# Reading a minibinder interface on a TfoX domain protein

The target, a TfoX N-terminal domain-containing protein from Actinomycetes: MTDRDRPGNQASLALLETLAARFSEDPLVESGTMFRSPGMKVGGKIFAFLGGGDRLIVKIPRHRAEAIIAAGEAEPVTMGTRTMKEWVAYPAVPDEPQETEQRWSRAVDEAYAYVKSLGSE

The starting minibinder, 68 residues long: SEADDFVRVLQEFFDQGYSEEVIVALMSDLLEEIVTEKVLTEIANKVGSPRNRRIFRRVLREVARRAQ

Folding the sequences together gives this model.
């Protein structure tokens, strides 16, 4: 088992911490730096976390997930033979840390907005 | 089967080192998509370890809470 197969490798952890700092003014946002499952929550609900293979996994509305998977911008998250309807994966762009940051930044912003809207009712 | 997929994916998430909180969130979304009485019964029969039974109970509670 390589460190690339584990959630939260060093480079991915550092990027997630950078993205989490963008939400420091929202007290409803929590970021987990647990060894195995680094992620972010808003209002007690997870909206982003690191998956295996240097992938950022985020929760977004079904129609958005379908659109960005069809466009090739994100990958489906599968469980056995089923595709998760509201979760997508953004792989790190190989050897392109700034592009990865830009893609993951947009992804966490969208997921934050969606999941926060589910909890503010 | 969908029950076999549920148990297999649960094991894969534990093997990848995800926290129980993340696992419960993902598995709750999955269960909402596939739930029938038949699938629930099959999962219940296949979760043999205390860990898997604990996660399944948490997932059921979360899905029930969402239905409120």
């Amino acid at each position: 088992m390589t460190d690339r197969d584990r959630p939260g490798n060093q480079a991915s952890l550092a990027l997630l911490e950078t993205l989490a700092a963008r939400f420091s003014e929202d007290p409803l946002v929590e970021s987990g730096t647990m060894f195995r499952s680094p992620g972010m929550k808003v209002g007690g609900k997870i909206f982003a976390f690191l998956g295996g293979g240097d992938r950022l996994i985020v929760k977004i509305p079904r129609h958005r997930a379908e659109a960005i998977i069809a466009a090739g911008e994100a990958e489906p998250v599968t469980m056995g033979t089923r595709t998760m309807k509201e979760w997508v994966a953004y792989p790190a762009v190989p050897d392109e840390p700034q592009e990865t940051e830009q893609r993951w930044s947009r992804a966490v912003d969208e997921a934050y907005a969606y999941v926060k809207s589910l909890g503010s009712e | 089967s969908e029950a076999d997929d549920f148990v297999r994916v649960l094991q894969e998430f534990f093997d990848q080192g995800y926290s129980e909180e993340v696992i419960v969130a993902l598995m709750s979304d999955l269960l909402e998509e596939i739930v029938t009485e038949k699938v629930l019964t099959e999962i219940a029969n296949k979760v043999g370890s205390p860990r898997n039974r604990r996660i399944f109970r948490r997932v059921l509670r979360e899905v029930a809470r969402r239905a409120q």

The target's site combines hydrophobic strand residues (I46, F49, W87), several lysines (K41, K45, K59) and a loop carrying M79 and R82. The binder lays helix 2 against the strands and helix 1 beside that loop, while helix 4 reaches target K45.

All structures and binding outcomes here come from computation, not experiment. Each mutant is made from, and compared with, the best design so far, called the template. Mutated positions always belong to the binder.

## The edges of the site

What does Y to R at position 18 do?

Predicted binding is reduced, so the template stays. Binder Y18, in a loop, rests on target F49. Losing that aromatic contact may matter here, but the mutant cannot be placed reliably on the target, leaving the cause uncertain.

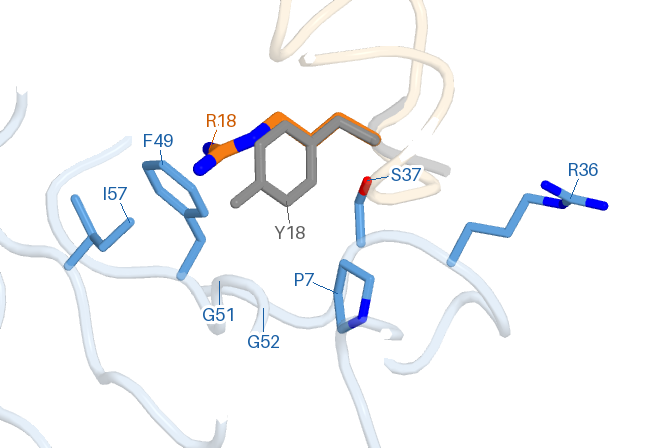
Y to R at position 18, overlaid on the template's pose, with the old side chain gray, the new one orange and target residues, including F49 and G51, blue. Here and below, any dashes link polar atoms that lie close in one sampled model; the text goes by what most predictions agree on, which may be fewer bonds.

How does a mutant fare with Q to K at position 16 and E to F at position 33?

It is predicted to bind more weakly and is set aside. Binder Q16 has no lasting target contact, while E33 lies against target K85. Phenylalanine may suit that positive neighbourhood less than glutamate does, but the mutant's placement is uncertain and neither mutation is tested alone.

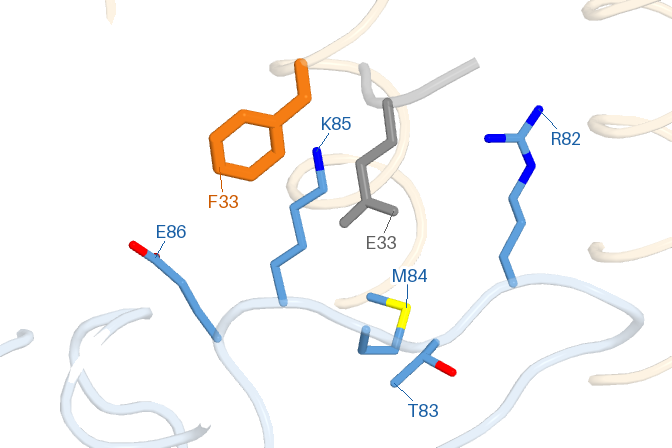
E to F at position 33, with target R82, M84 and K85.

What follows from E to R at position 2?

Predicted binding is essentially unchanged, and the template stays. A salt bridge with target R82 gives way to neighbouring positive charges, and binder E21 loses contact with target I46. The contacts do not explain this tolerance, though a flexible chain end might soften the repulsion.

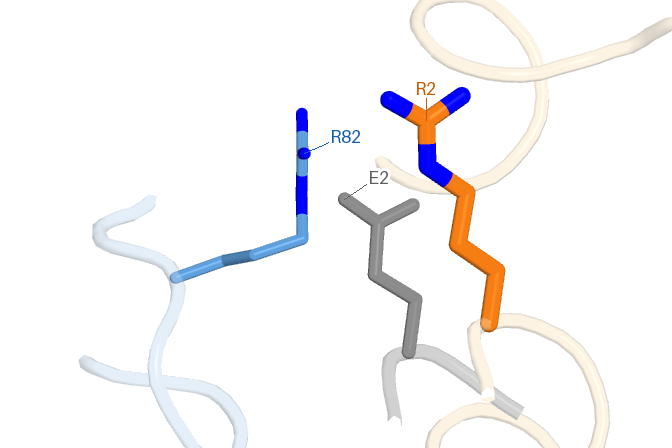
E to R at position 2, with target R82.

## The hydrophobic surface

What happens with E to D at position 2 plus V to I at position 22?

The modelled interaction gets stronger, and this mutant becomes the template. Binder D2 keeps the salt bridge to target R82. In helix 2, I22 retains valine's contacts with target I46 and F49 and also reaches S37, although binder L30 leaves target M84. The extra carbon plausibly fills space better, but the credit cannot be divided between the mutations.

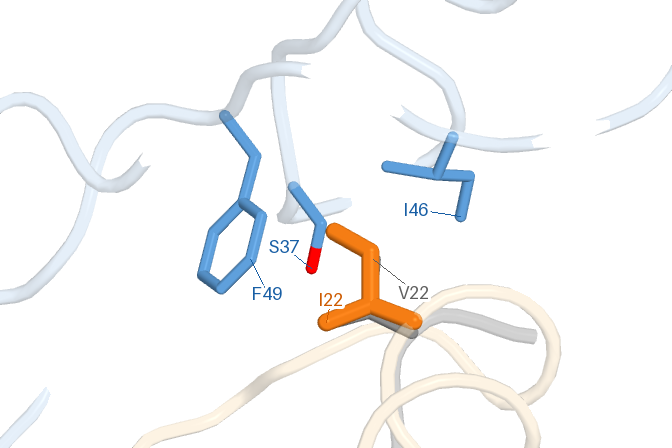
V to I at position 22, with target S37, I46 and F49.

How do Y to H at position 18 and L to A at position 26 act together?

The modelled interface holds about level, and neither is kept. Binder H18 still touches target F49 but not G51, and A26 meets target M79 instead of F49 and W87. Binder D29 gains packing against target W87, while binder D5 trades its salt bridge with target R82 for contacts with T81. These gains may offset the losses.

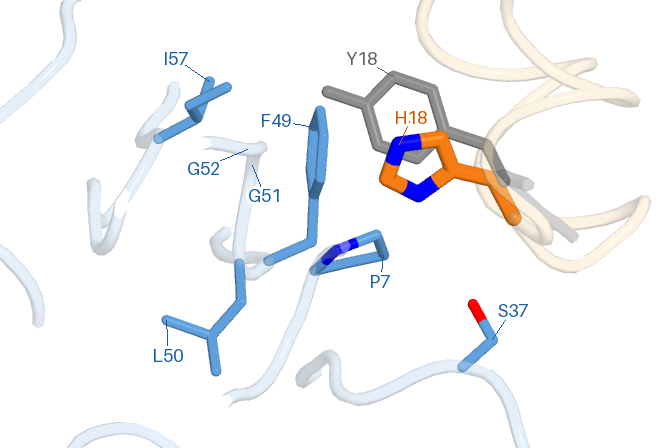
Y to H at position 18, with target F49 and G51.

What is the effect of V to W at position 9?

The mutant is predicted to bind about as tightly as the template, so valine stays. From helix 1, tryptophan keeps the contact with target M79 and adds R82, but binder D5 loses its salt bridge to that arginine. One interaction may simply replace another.

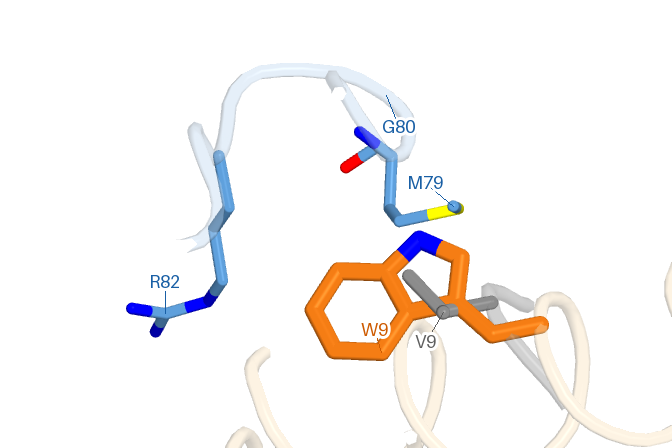
V to W at position 9, with target M79 and R82.

## Helix 2 and the target's strands

How does E to D at position 21 compare?

Predicted binding is improved, and D21 joins the template. The shorter acid preserves the salt bridge with target K41 and also packs against I46, while binder A25 gains contact with target W87. Aspartate may let helix 2 settle closer without giving up the charge pair.

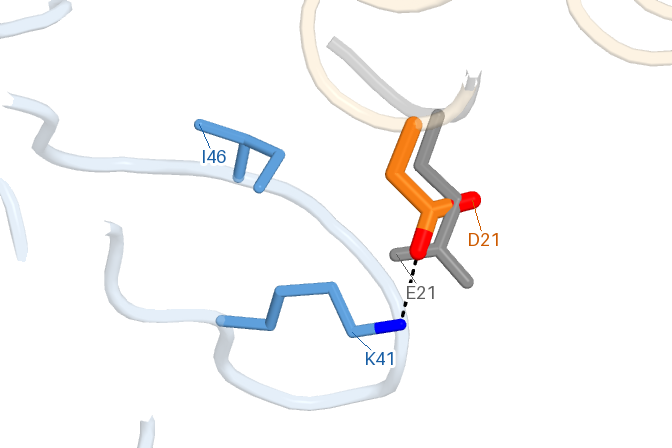
E to D at position 21, with target K41 and I46.

What comes of S to M at position 19 together with D to K at position 21?

The modelled interface deteriorates sharply, and both are dropped. Binder S19 has a backbone hydrogen bond to target S37, whereas M19 leans on target F35. Binder K21 puts a positive charge beside target K41 in place of a salt bridge, and positions 21 and 25 both lose contact with target I46. Charge reversal is a likely contributor, though the loop mutation may also cost something.

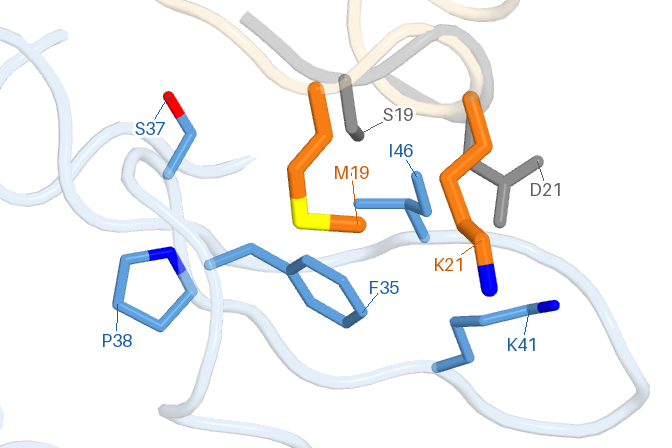
S to M at position 19 and D to K at position 21, with target F35, S37, K41 and I46.

And D to V at position 21 with D to M at position 29?

This mutant is predicted to bind far more weakly, so the template stands. Binder D21 pairs with target K41, and D29 pairs with target K59 and hydrogen-bonds to W87. Hydrophobic replacements cannot form those salt bridges, which may explain the loss. The mutant has no dependable bound arrangement, however, and the two effects cannot be separated.

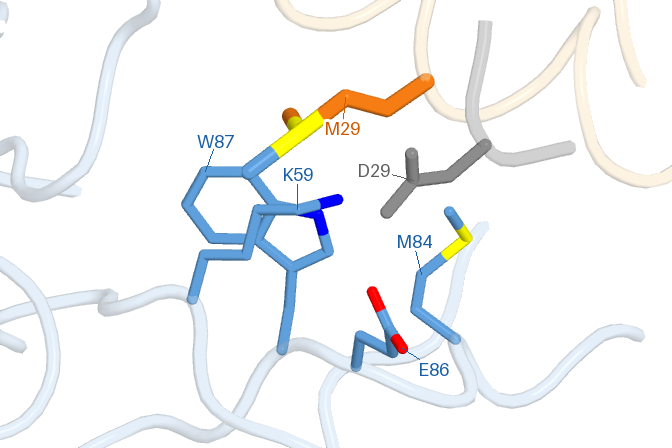
D to M at position 29, with target K59, E86 and W87.

Where does I to Y at position 22 lead?

The modelled interaction gets much weaker, and isoleucine stays. Tyrosine keeps the packing against target S37, I46 and F49, adds P38, and hydrogen-bonds to the backbone of S37 and G39. Elsewhere, binder L30 gains target M84 and binder D21 loses target I46. The contacts alone hardly explain so large a loss, but the bulky ring may disturb how helix 2 sits.

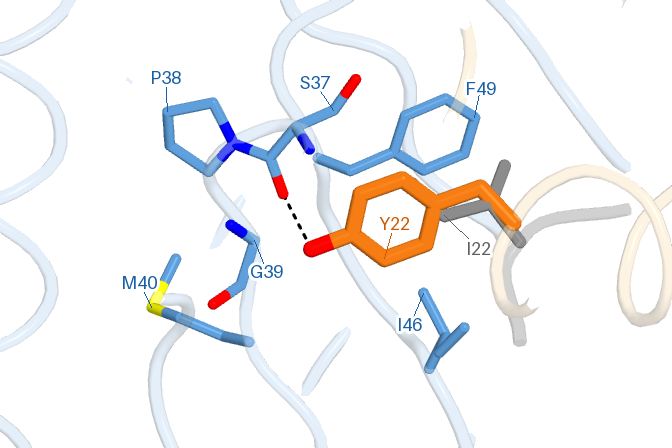
I to Y at position 22, with target S37, P38, G39, I46 and F49.

## Helix 1 and the target's M79 loop

What does D to E at position 5 change?

The mutant is predicted to bind more tightly and becomes the template. Glutamate maintains the salt bridge with target R82 and adds hydrogen bonds to the backbone and side chain of T81, although binder L30 slips off target M79. The longer side chain probably brings these polar partners within reach.

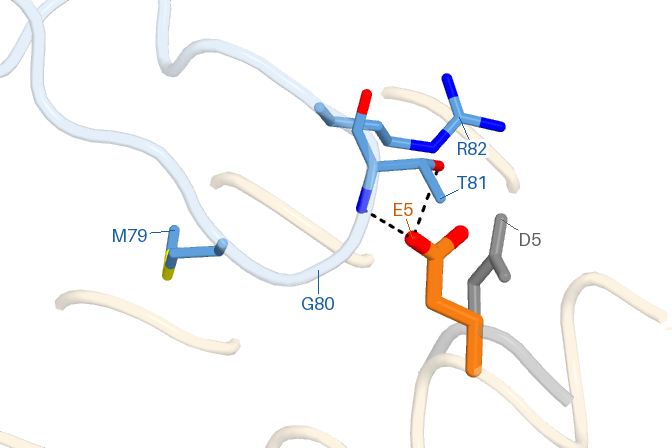
D to E at position 5, with target T81 and R82.

How does the design respond to F to L at position 13?

The modelled interface improves, and L13 is carried forward. Phenylalanine packs against target M79, which leucine only grazes. Meanwhile, binder L30 regains target M79 and binder Y18 reaches target G51, though binder D29 loses packing against target W87. Less bulk here may allow a better fit elsewhere.

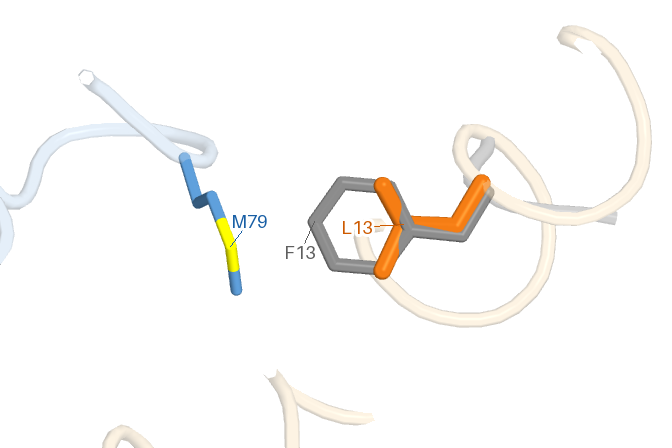
F to L at position 13, with target M79.

## The central patch and its flanks

What results from E to K at position 12 and I to A at position 22?

Predicted binding is reduced, and neither is kept. Position 12 makes no persistent target contact with either side chain. Binder A22 touches target F49 but not S37 or I46, and binder D21 and A25 also lose target I46. Underfilling this patch is the likelier cause, although a charge effect from K12 remains possible.

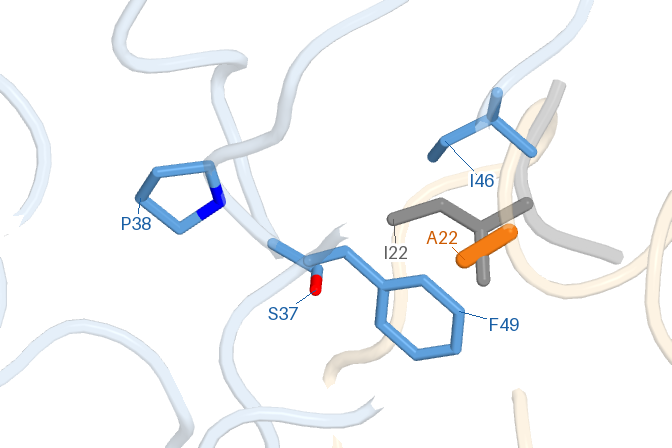
I to A at position 22, with target S37, I46 and F49.

What about L to F at position 13 alongside E to D at position 62?

The modelled interaction becomes far weaker, leaving the template in place. Binder F13 again packs against target M79, and D62, in helix 4, still forms the salt bridge with target K45. Undoing the earlier gain at position 13 probably accounts for some of the loss. Its size suggests that the shorter acid also matters, though the contacts do not show how.

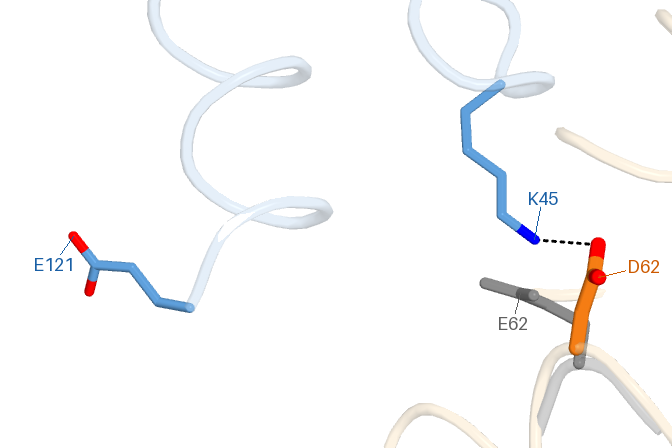
E to D at position 62, with target K45 and E121.

How does L to I at position 26 turn out?

Predicted binding is about unchanged, and leucine stays. Both isomers touch target F49, M79 and W87, although binder L30 loses target M79 in the mutant. This surface seems to accept either branching pattern.

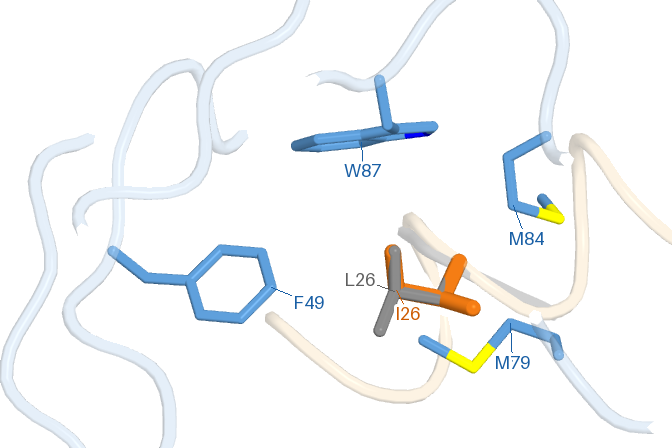
L to I at position 26, with target F49, M79 and W87.

On the present template, what does Y to R at position 18 do?

The modelled interaction stays about as strong, and tyrosine is retained. Arginine preserves the contacts with target F49 and G51 and adds a hydrogen bond to the backbone of L50. The same mutation reduces predicted binding in the starting design, so an interface better anchored elsewhere may depend less on this ring.

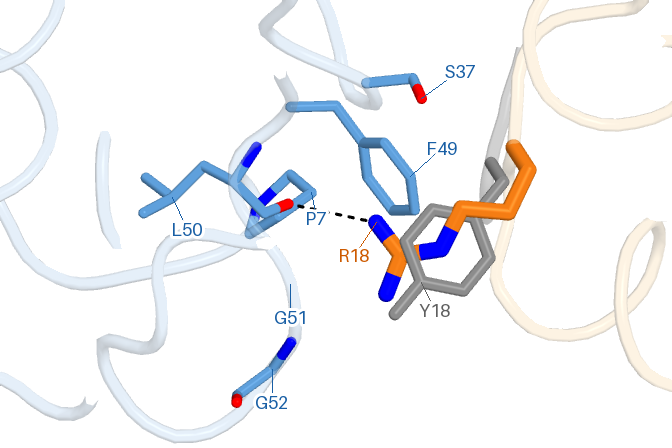
Y to R at position 18, with target F49, L50 and G51.

## The whole interface

The best design overall is the template established by F to L at position 13: SDADEFVRVLQELFDQGYSEDIIVALMSDLLEEIVTEKVLTEIANKVGSPRNRRIFRRVLREVARRAQ

It also carries E to D at positions 2 and 21, D to E at position 5 and V to I at position 22. It is predicted to bind far more tightly than the start, and its interface is modelled with confidence.

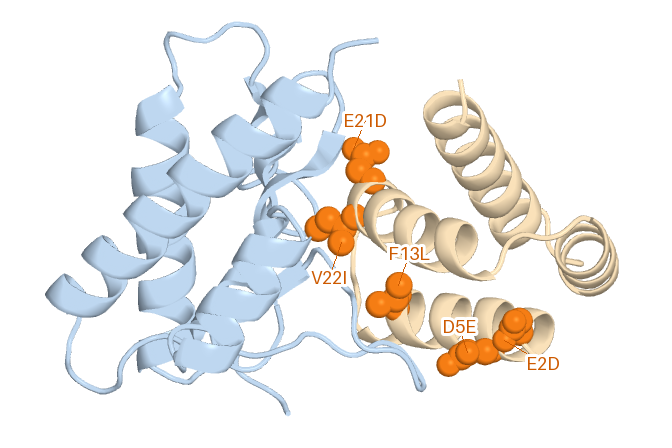
The final complex, with the target pale blue, the binder pale orange and side chains that differ from the start as orange spheres.

The predictions favor a binder with a hydrophobic centre of moderate bulk. Isoleucine suits position 22, against target S37, I46 and F49, and leucine or isoleucine suits position 26, against target F49, M79 and W87. Near target M79, valine suffices at position 9 and leucine is preferred to phenylalanine at 13. Binder Y18 covers target F49, with alternatives depending on context.

Around that centre, the predictions favor acids of suitable length: binder E5 for target T81 and R82, D21 for target K41 and, less certainly, D29 for target K59, E33 for target R82 and K85, and E62 for target K45. They argue against tyrosine at position 22 and, on the evidence of paired mutations, against shrinking it to alanine, removing the acids of helix 2 or shortening the acid at position 62.